User: A phenylalanine on a strand of proteasome assembly chaperone 3, from birds (Neognathae), sits amid a nanobody's framework residues.

The target: MAASPIVPSKRREEAVRGVRTEVVCTAFSNSILVVVTQYGKMGTLVYVDPDTVGDNIGRPSLSTKVLLGKDEPLVHVCAKNLVAFVSQEAGNKPVLLAMALKDKTMEGIQALREVIRSCQVW

The starting nanobody: QLQLVESGGGLVQPGGSLRLSCEASGFTVSSLFMGWYRQAPGKQRELVAMITTLGQTIYADSVKGRFTISRDNAKNTVYLQMNSLRPEDTAIYYCAALRISPRGPNLYWGKGTPVTVSS

In silico complex, binder last:
């Protein structure tokens, strides 16, 4: 019987709305790593934390912190929309999201979520 | 080509201290996400600490207040200062680096440095 991977990971490459896209999801015991590239300009690394400072006792909220790359409001919006479901489904784990997007439209983000779901390792 | 070499692991008594080092070659540490992960025997690998290009730090709850991550750009090295060590900290500690580029995502691992905390 083969042992399960110690660091579960899945990768998918496909064209999404005409844009070449690669997604890799990797599971750790206390976090999920999601990497999404559309071969865009310099990428961004965002920490998406479900256990933020605040008064949401019993109602988790998400905070985002840009760890690498330009810190702009659109980056935070994209990060939350891309991986909030990952954090929730993984049992309220933080997500480390590395992204280099070309298509930042709402329709593009929605399509990317489906590719991320196809790489589920949580 | 990015290479990561960890050092500083060893055997230490509970309550003791160790300082791990991760020397990077191929890219500067200030242009990469750098972090430390650990894996105990039979357990899934977990995030321990990470440091941003701006020097911001994030720690796993289990190590907050005991471990400090830092970097020295002149030596191209990231450190993990581990104080008040407990037997539960026993693991192989891995340096990790993530490069985000137009060619795709690349997550790099060092070979690991073992830490044993034993009475």
């Amino acid at each position: 019987m083969a042992a399960s991977p110690i660091v579960p990971s899945k990768r998918r490459e496909e064209a999404v709305r005409g844009v070449r896209t690669e997604v890799v999801c990797t599971a750790f015991s206390n976090s999920i790593l999601v990497v999404v590239t559309q071969y865009g300009k310099m990428g961004t690394l965002v920490y998406v934390d479900p256990d933020t400072v605040g008064d949401n006792i019993g109602r988790p909220s998400l905070s985002t912190k840009v760890l690498l790359g330009k810190d702009e409001p659109l980056v935070h919006v994209c990060a939350k929309n891309l991986v909030a479901f990952v954090s929730q489904e993984a049992g309220n784990k933080p997500v480390l999201l590395a992204m280099a997007l070309k298509d930042k439209t709402m329709e593009g983000i929605q399509a990317l979520r489906e590719v991320i779901r196809s790489c589920q390792v949580w | 080509q990015l290479q990561l070499v960890e050092s500083g692991g060893g055997l230490v008594q509970p309550g003791g201290s160790l300082r791990l080092s991760c020397e990077a070659s191929g890219f500067t540490v200030s242009s990469l996400f750098m972090g430390w992960y650990r894996q105990a025997p039979g357990k899934q690998r977990e995030l321990v600490a990470m440091i941003t290009t701006l020097g911001q730090t994030i720690y796993a709850d289990s190590v907050k207040g005991r471990f400090t991550i830092s970097r020295d750009n002149a030596k191209n090295t990231v450190y993990l200062q581990m104080n008040s060590l407990r037997p539960e900290d026993t693991a192989i500690y891995y340096c990790a680096a993530l490069r985000i580029s137009p060619r795709g995502p690349n997550l790099y691992w060092g070979k690991g440095t073992p830490v044993t905390v034993s009475s």

Advisor: That is target F28, surrounded by binder Y37, Q44, R45 and W109, numbering each chain sequentially rather than by an antibody scheme. All structures and binding changes here are computed predictions, not observations.

User: The starting nanobody is our template. The first round makes P to V at position 105 and L to D at position 107, in CDR3. The proline touches target V35 and T37, the leucine target L33. True or false: this boosts affinity.

Advisor: False; predicted affinity falls sharply, and no reliable pose emerges. A charge beside a hydrophobic patch may be costly, though either replacement could be responsible.

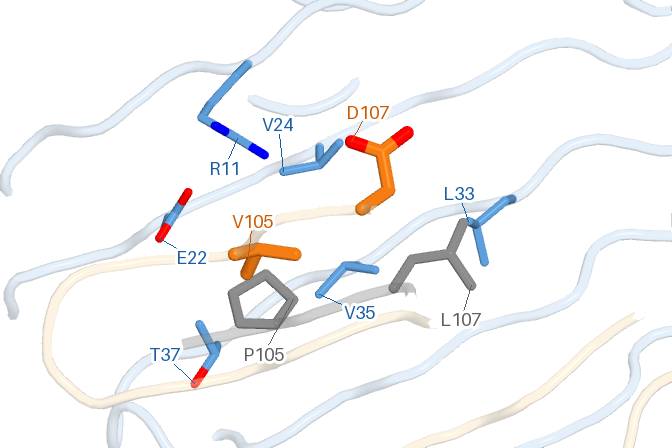
P to V at position 105 and L to D at position 107, old side chains gray and new orange, with target L33, V35 and T37 in blue. In every panel, a dashed line is a polar contact in that particular model; some don't hold up in repeat predictions, and the text doesn't count them.

User: In CDR2, I58 rests against target Y47 and L67. True or false: I to E at position 58 changes binding very little.

Advisor: False; modelled binding deteriorates greatly, with no dependable pose. Glutamate probably suits these largely nonpolar neighbours poorly.

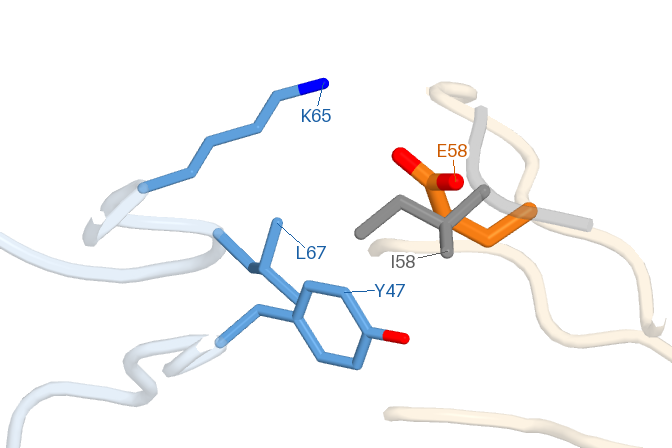
I to E at position 58, near target Y47, K65 and L67.

User: Which way does affinity move with L to G at position 107, which touches target L33?

Advisor: Steeply downward in the prediction, leaving the pose uncertain. Glycine removes the side chain's packing and may loosen the loop.

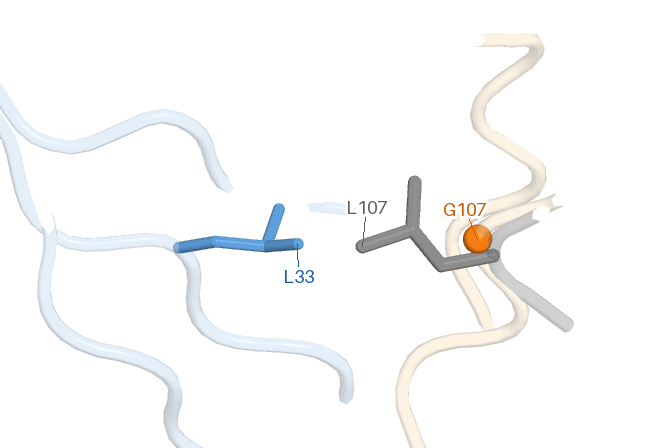
L to G at position 107, overlaid on the template's pose beside target L33.

User: Next come T to Y at position 52, which contacts target L67, and P to N at position 105, against target V35 and T37. True or false: affinity rises.

Advisor: False; computed affinity drops heavily, without a trustworthy pose. Tyrosine may crowd its site, or asparagine may forfeit proline's packing.

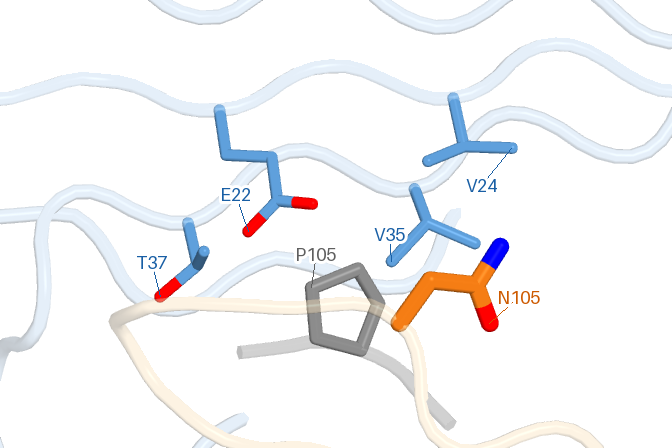
P to N at position 105, overlaid on the template's pose near target V35 and T37.

User: P to N at position 105 now accompanies I to Q at position 58, beside target Y47 and L67. True or false: little changes.

Advisor: False; predicted binding weakens. Q58 keeps only target Y47, and N105 finds no lasting partner. Lost nonpolar contact at either position could explain it.

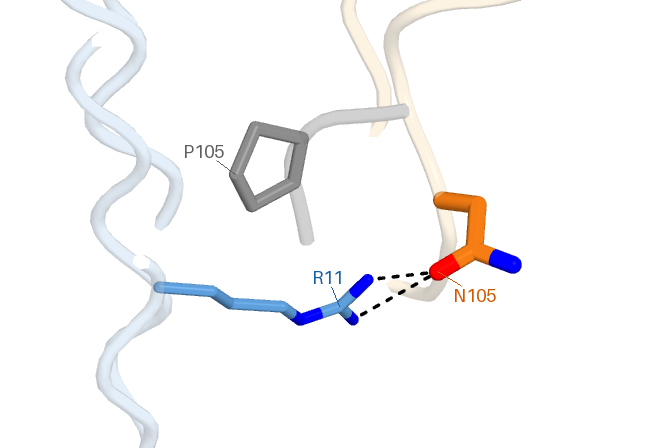
P to N at position 105 near target R11, with the template overlaid on the new pose.

User: Where does affinity go with L to W at position 98, a CDR3 residue touching target L45 and A98?

Advisor: Upward, by prediction, so this becomes the template. W98 keeps both partners and adds target L33 and L96, plausibly covering more hydrophobic strand surface. Binder P102 also gains target M42, while P105 and L107 lose some contact.

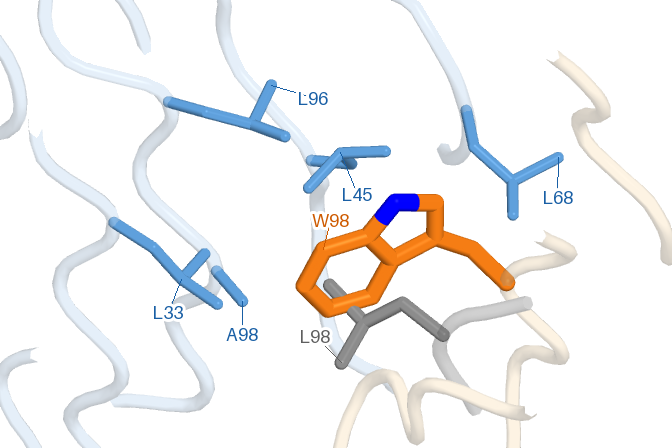
L to W at position 98, among target L33, L45, L96 and A98.

User: True or false: affinity improves with I to T at position 58, against target Y47 and L67, plus W to L at position 98, on that strand surface.

Advisor: False; expected affinity plunges, and no pose is convincing. This variant differs from the start only by T58, suggesting threonine is too small or polar there.

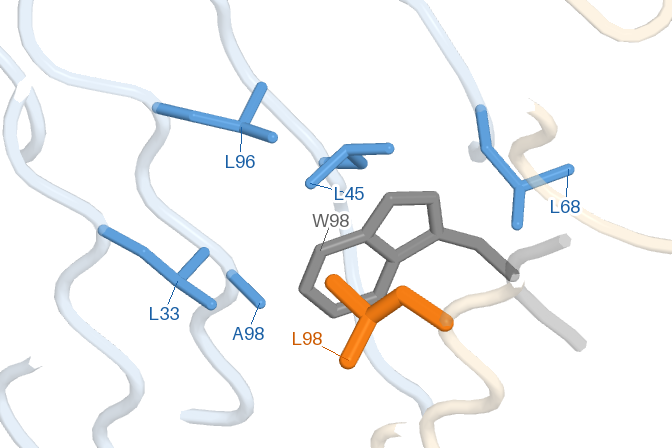
W to L at position 98, among target L33, L45, L96 and A98.

User: In CDR3, I100 contacts target M42, G43 and L68, while R103 grazes target T37 and Y39. True or false: I to F at position 100 with R to W at position 103 makes little difference.

Advisor: True, as modelled, and the template stays. F100 lies against target G43, T44, L45 and L68, and W103 against target Y39, but binder M50 leaves target Y47. Gains and losses may cancel.

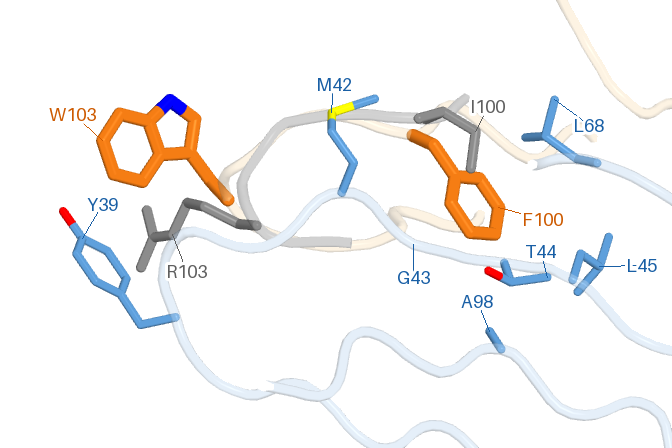
I to F at position 100 and R to W at position 103, near target Y39, G43, L45 and L68.

User: Which direction for M to F at position 50, touching target Y47, with P to Y at position 102, touching target M42?

Advisor: Predicted affinity moves downward. F50 switches to target L45 and L96, while Y102 only brushes target R20 and G40. Losing proline's packing or rigidity may contribute.

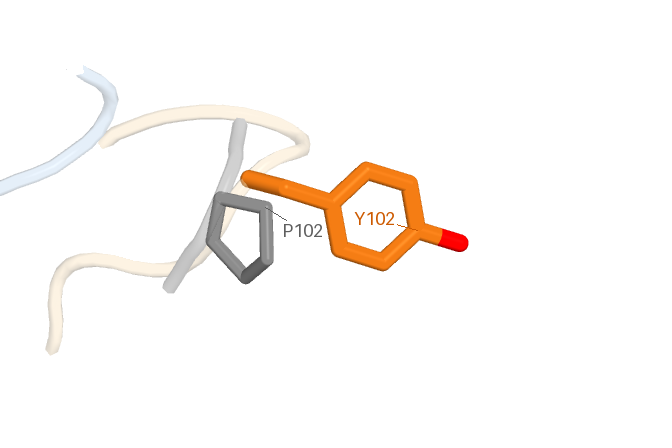
P to Y at position 102, with the template overlaid on the new pose.

User: In CDR2, L54 has no consistent partner and Q56 skims target K65 and V66. True or false: L to S at position 54 with Q to S at position 56 boosts affinity.

Advisor: True; predicted affinity climbs greatly, making this the template. The pose shifts, and both serines and binder T52 hydrogen-bond to the backbone of target L67, with S56 also packing against that residue. Small hydroxyl side chains probably let the loop approach the strand's exposed backbone.

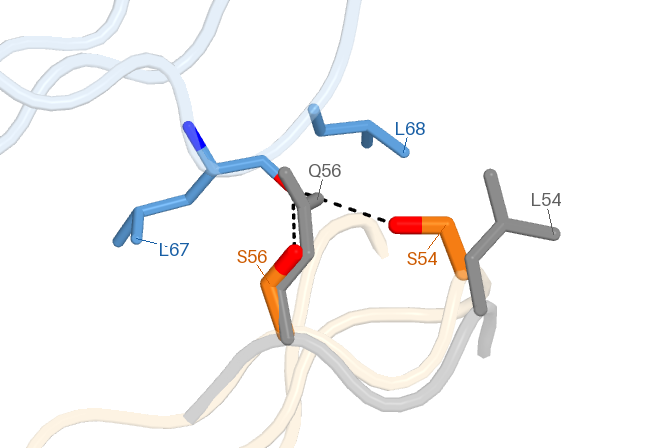
L to S at position 54 and Q to S at position 56 near target L67 and L68, with the previous binder overlaid on the new pose.

User: True or false: S to D at position 56, replacing one partner of target L67, hardly matters.

Advisor: False; computed binding deteriorates badly. The pose moves, D56 merely grazes target K65, and binder T52 and S54 lose their bonds to target L67 too. Aspartate normally cannot donate a side-chain hydrogen bond, which may unravel the arrangement.

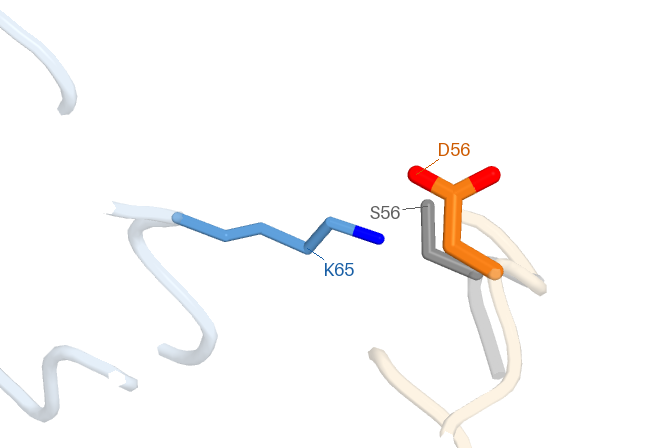
S to D at position 56 near target K65, with the template overlaid on the new pose.

User: Binder T53 and N106 lightly touch target L68 and R11, respectively. Where does affinity move with T to S at position 53 and N to P at position 106?

Advisor: Far downward, in the model. S53 still skims target L68 and P106 skims target V24, but the pose shifts and binder Q44 leaves target F28 and S29. Proline may reshape CDR3, though this round cannot separate the replacements.

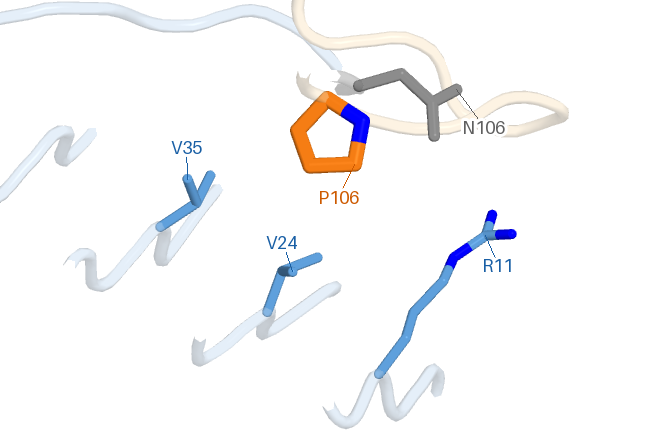
N to P at position 106, near target R11, V24 and V35.

User: Take I to L at position 58, against target Y47 and L67, and L to I at position 107, currently against target F28. True or false: affinity increases.

Advisor: False; predicted affinity is much lower. L58 keeps both partners and I107 meets target L33, but binder T52 loses its backbone bond, and binder L32 and F33 lose some packing. With hydrophobicity so similar, side-chain branching may matter.

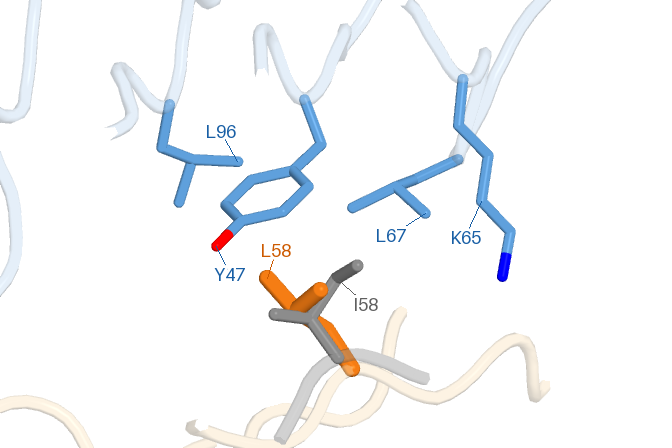
I to L at position 58, near target Y47, L67 and L96.

User: Binder T53 grazes target L68, and W98 now contacts target L33 and V35. True or false: T to S at position 53 with W to L at position 98 changes little.

Advisor: False; modelled binding improves, and both enter the template. S53 still grazes target L68, L98 keeps target V35, and binder I100 trades target K41 and M42 for T37. These contacts don't clearly explain the gain; tryptophan's earlier advantage may depend on the earlier pose.

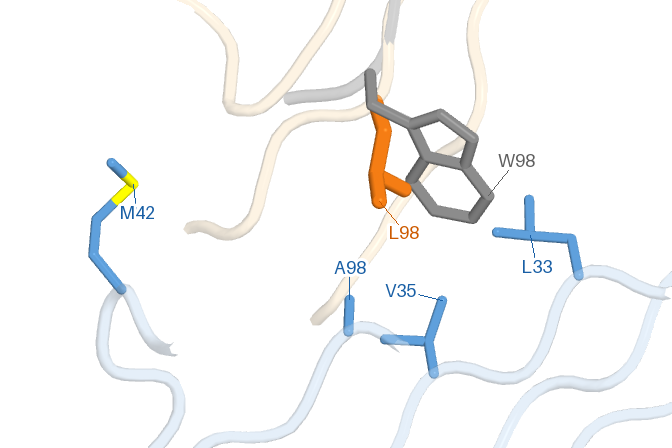
W to L at position 98, near target L33, V35 and M42.

User: Which way with S to F at position 54 and S to M at position 56, where both serines bond to target L67's backbone?

Advisor: Sharply downward for computed affinity. F54 lies against target L68 and M56 against target L67, but the backbone bonds vanish, including binder T52's. Nonpolar packing apparently cannot compensate.

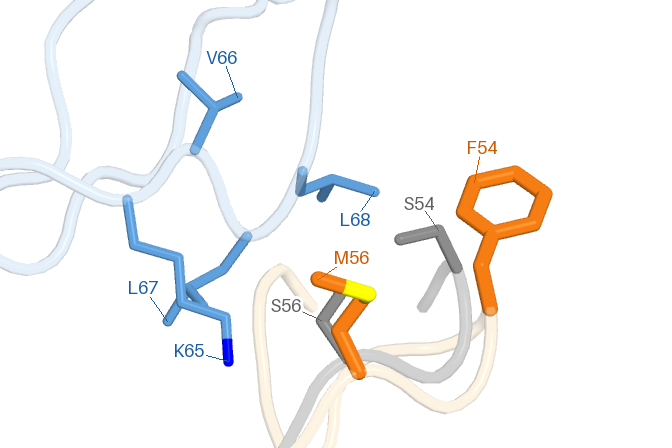
S to F at position 54 and S to M at position 56, along target K65 to L68.

User: Both S56 and I58 contact target L67, and I58 also meets target Y47. True or false: S to I at position 56 with I to F at position 58 strengthens binding.

Advisor: False; predicted binding weakens greatly. In a shifted pose, I56 has no stable partner and F58 only skims target Y47. The missing hydroxyl, the added bulk or both may be responsible.

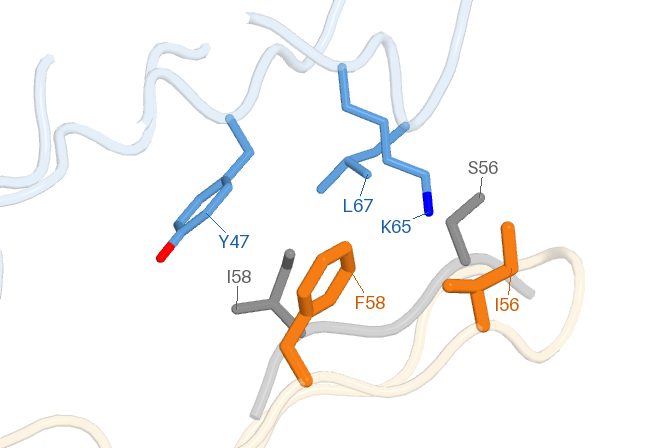
S to I at position 56 and I to F at position 58, near target Y47, K65 and L67.

User: In CDR1, F33 touches target L33, L45 and L96; binder L107 also touches target L33. True or false: F to P at position 33 with L to S at position 107 has little effect.

Advisor: False; expected binding deteriorates severely. P33 reaches target M42 and L45, while S107 makes no sustained contact. Uncovering the hydrophobic patch around target L33 is a likely cost.

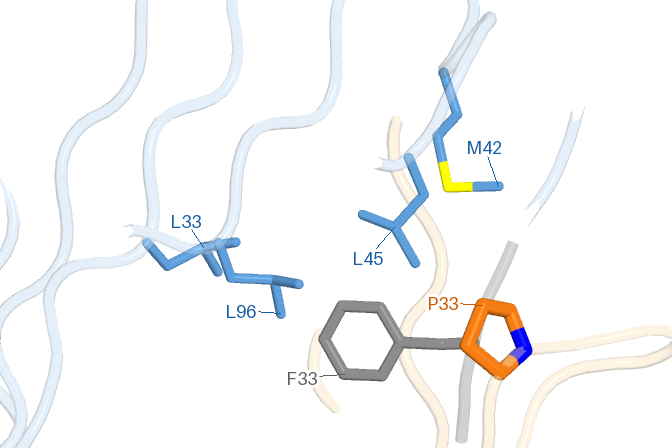
F to P at position 33, near target L33, M42, L45 and L96.

User: Where does affinity go with I to Y at position 58, beside target Y47 and L67?

Advisor: A long way down, by prediction. Y58 touches and hydrogen-bonds to target Y47 but loses target L67, and binder I100 leaves target T37. Isoleucine's fit seems worth more than the added bond.

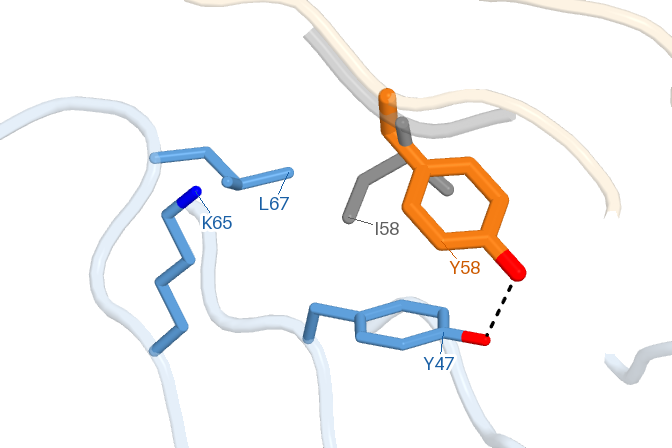
I to Y at position 58, near target Y47, K65 and L67.

User: Which design ranks highest overall?

Advisor: The template from round 14: QLQLVESGGGLVQPGGSLRLSCEASGFTVSSLFMGWYRQAPGKQRELVAMITSSGSTIYADSVKGRFTISRDNAKNTVYLQMNSLRPEDTAIYYCAALRISPRGPNLYWGKGTPVTVSS

It differs from the start by serines at positions 53, 54 and 56, and has a confidently modelled interface with much stronger predicted binding.

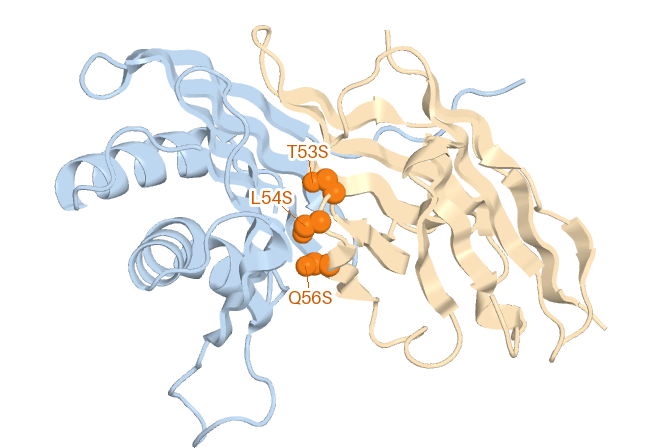
The final complex, target pale blue and binder pale orange, with side chains that differ from the start as orange spheres.

User: What does this target want from a binder?

Advisor: The predictions favor small hydroxyl side chains at binder positions 52, 54 and 56, bonding to target L67's backbone. Beside them, they favor isoleucine at 58, spanning target Y47 and L67.

They also favor nonpolar cover for the target's strands: binder F33 over target L33, L45 and L96, binder M50 over target L67 and L96, binder L98 and P105 on target V35, and binder L107 on target L33. The preferred size at 98 appears to depend on context, and aromatics at 100 and 103 are tolerated together in an earlier template. Binder Y37, Q44, R45 and W109 enclose target F28, though no round tests them.

The predictions argue against acidic residues at 56 or 58, tyrosine at 58 and glycine at 107. Less certainly, because the replacements come in pairs, they disfavor bulk at 52, 54 and 56, polar residues at 107, adding proline at 33 or 106, and removing it at 102 or 105.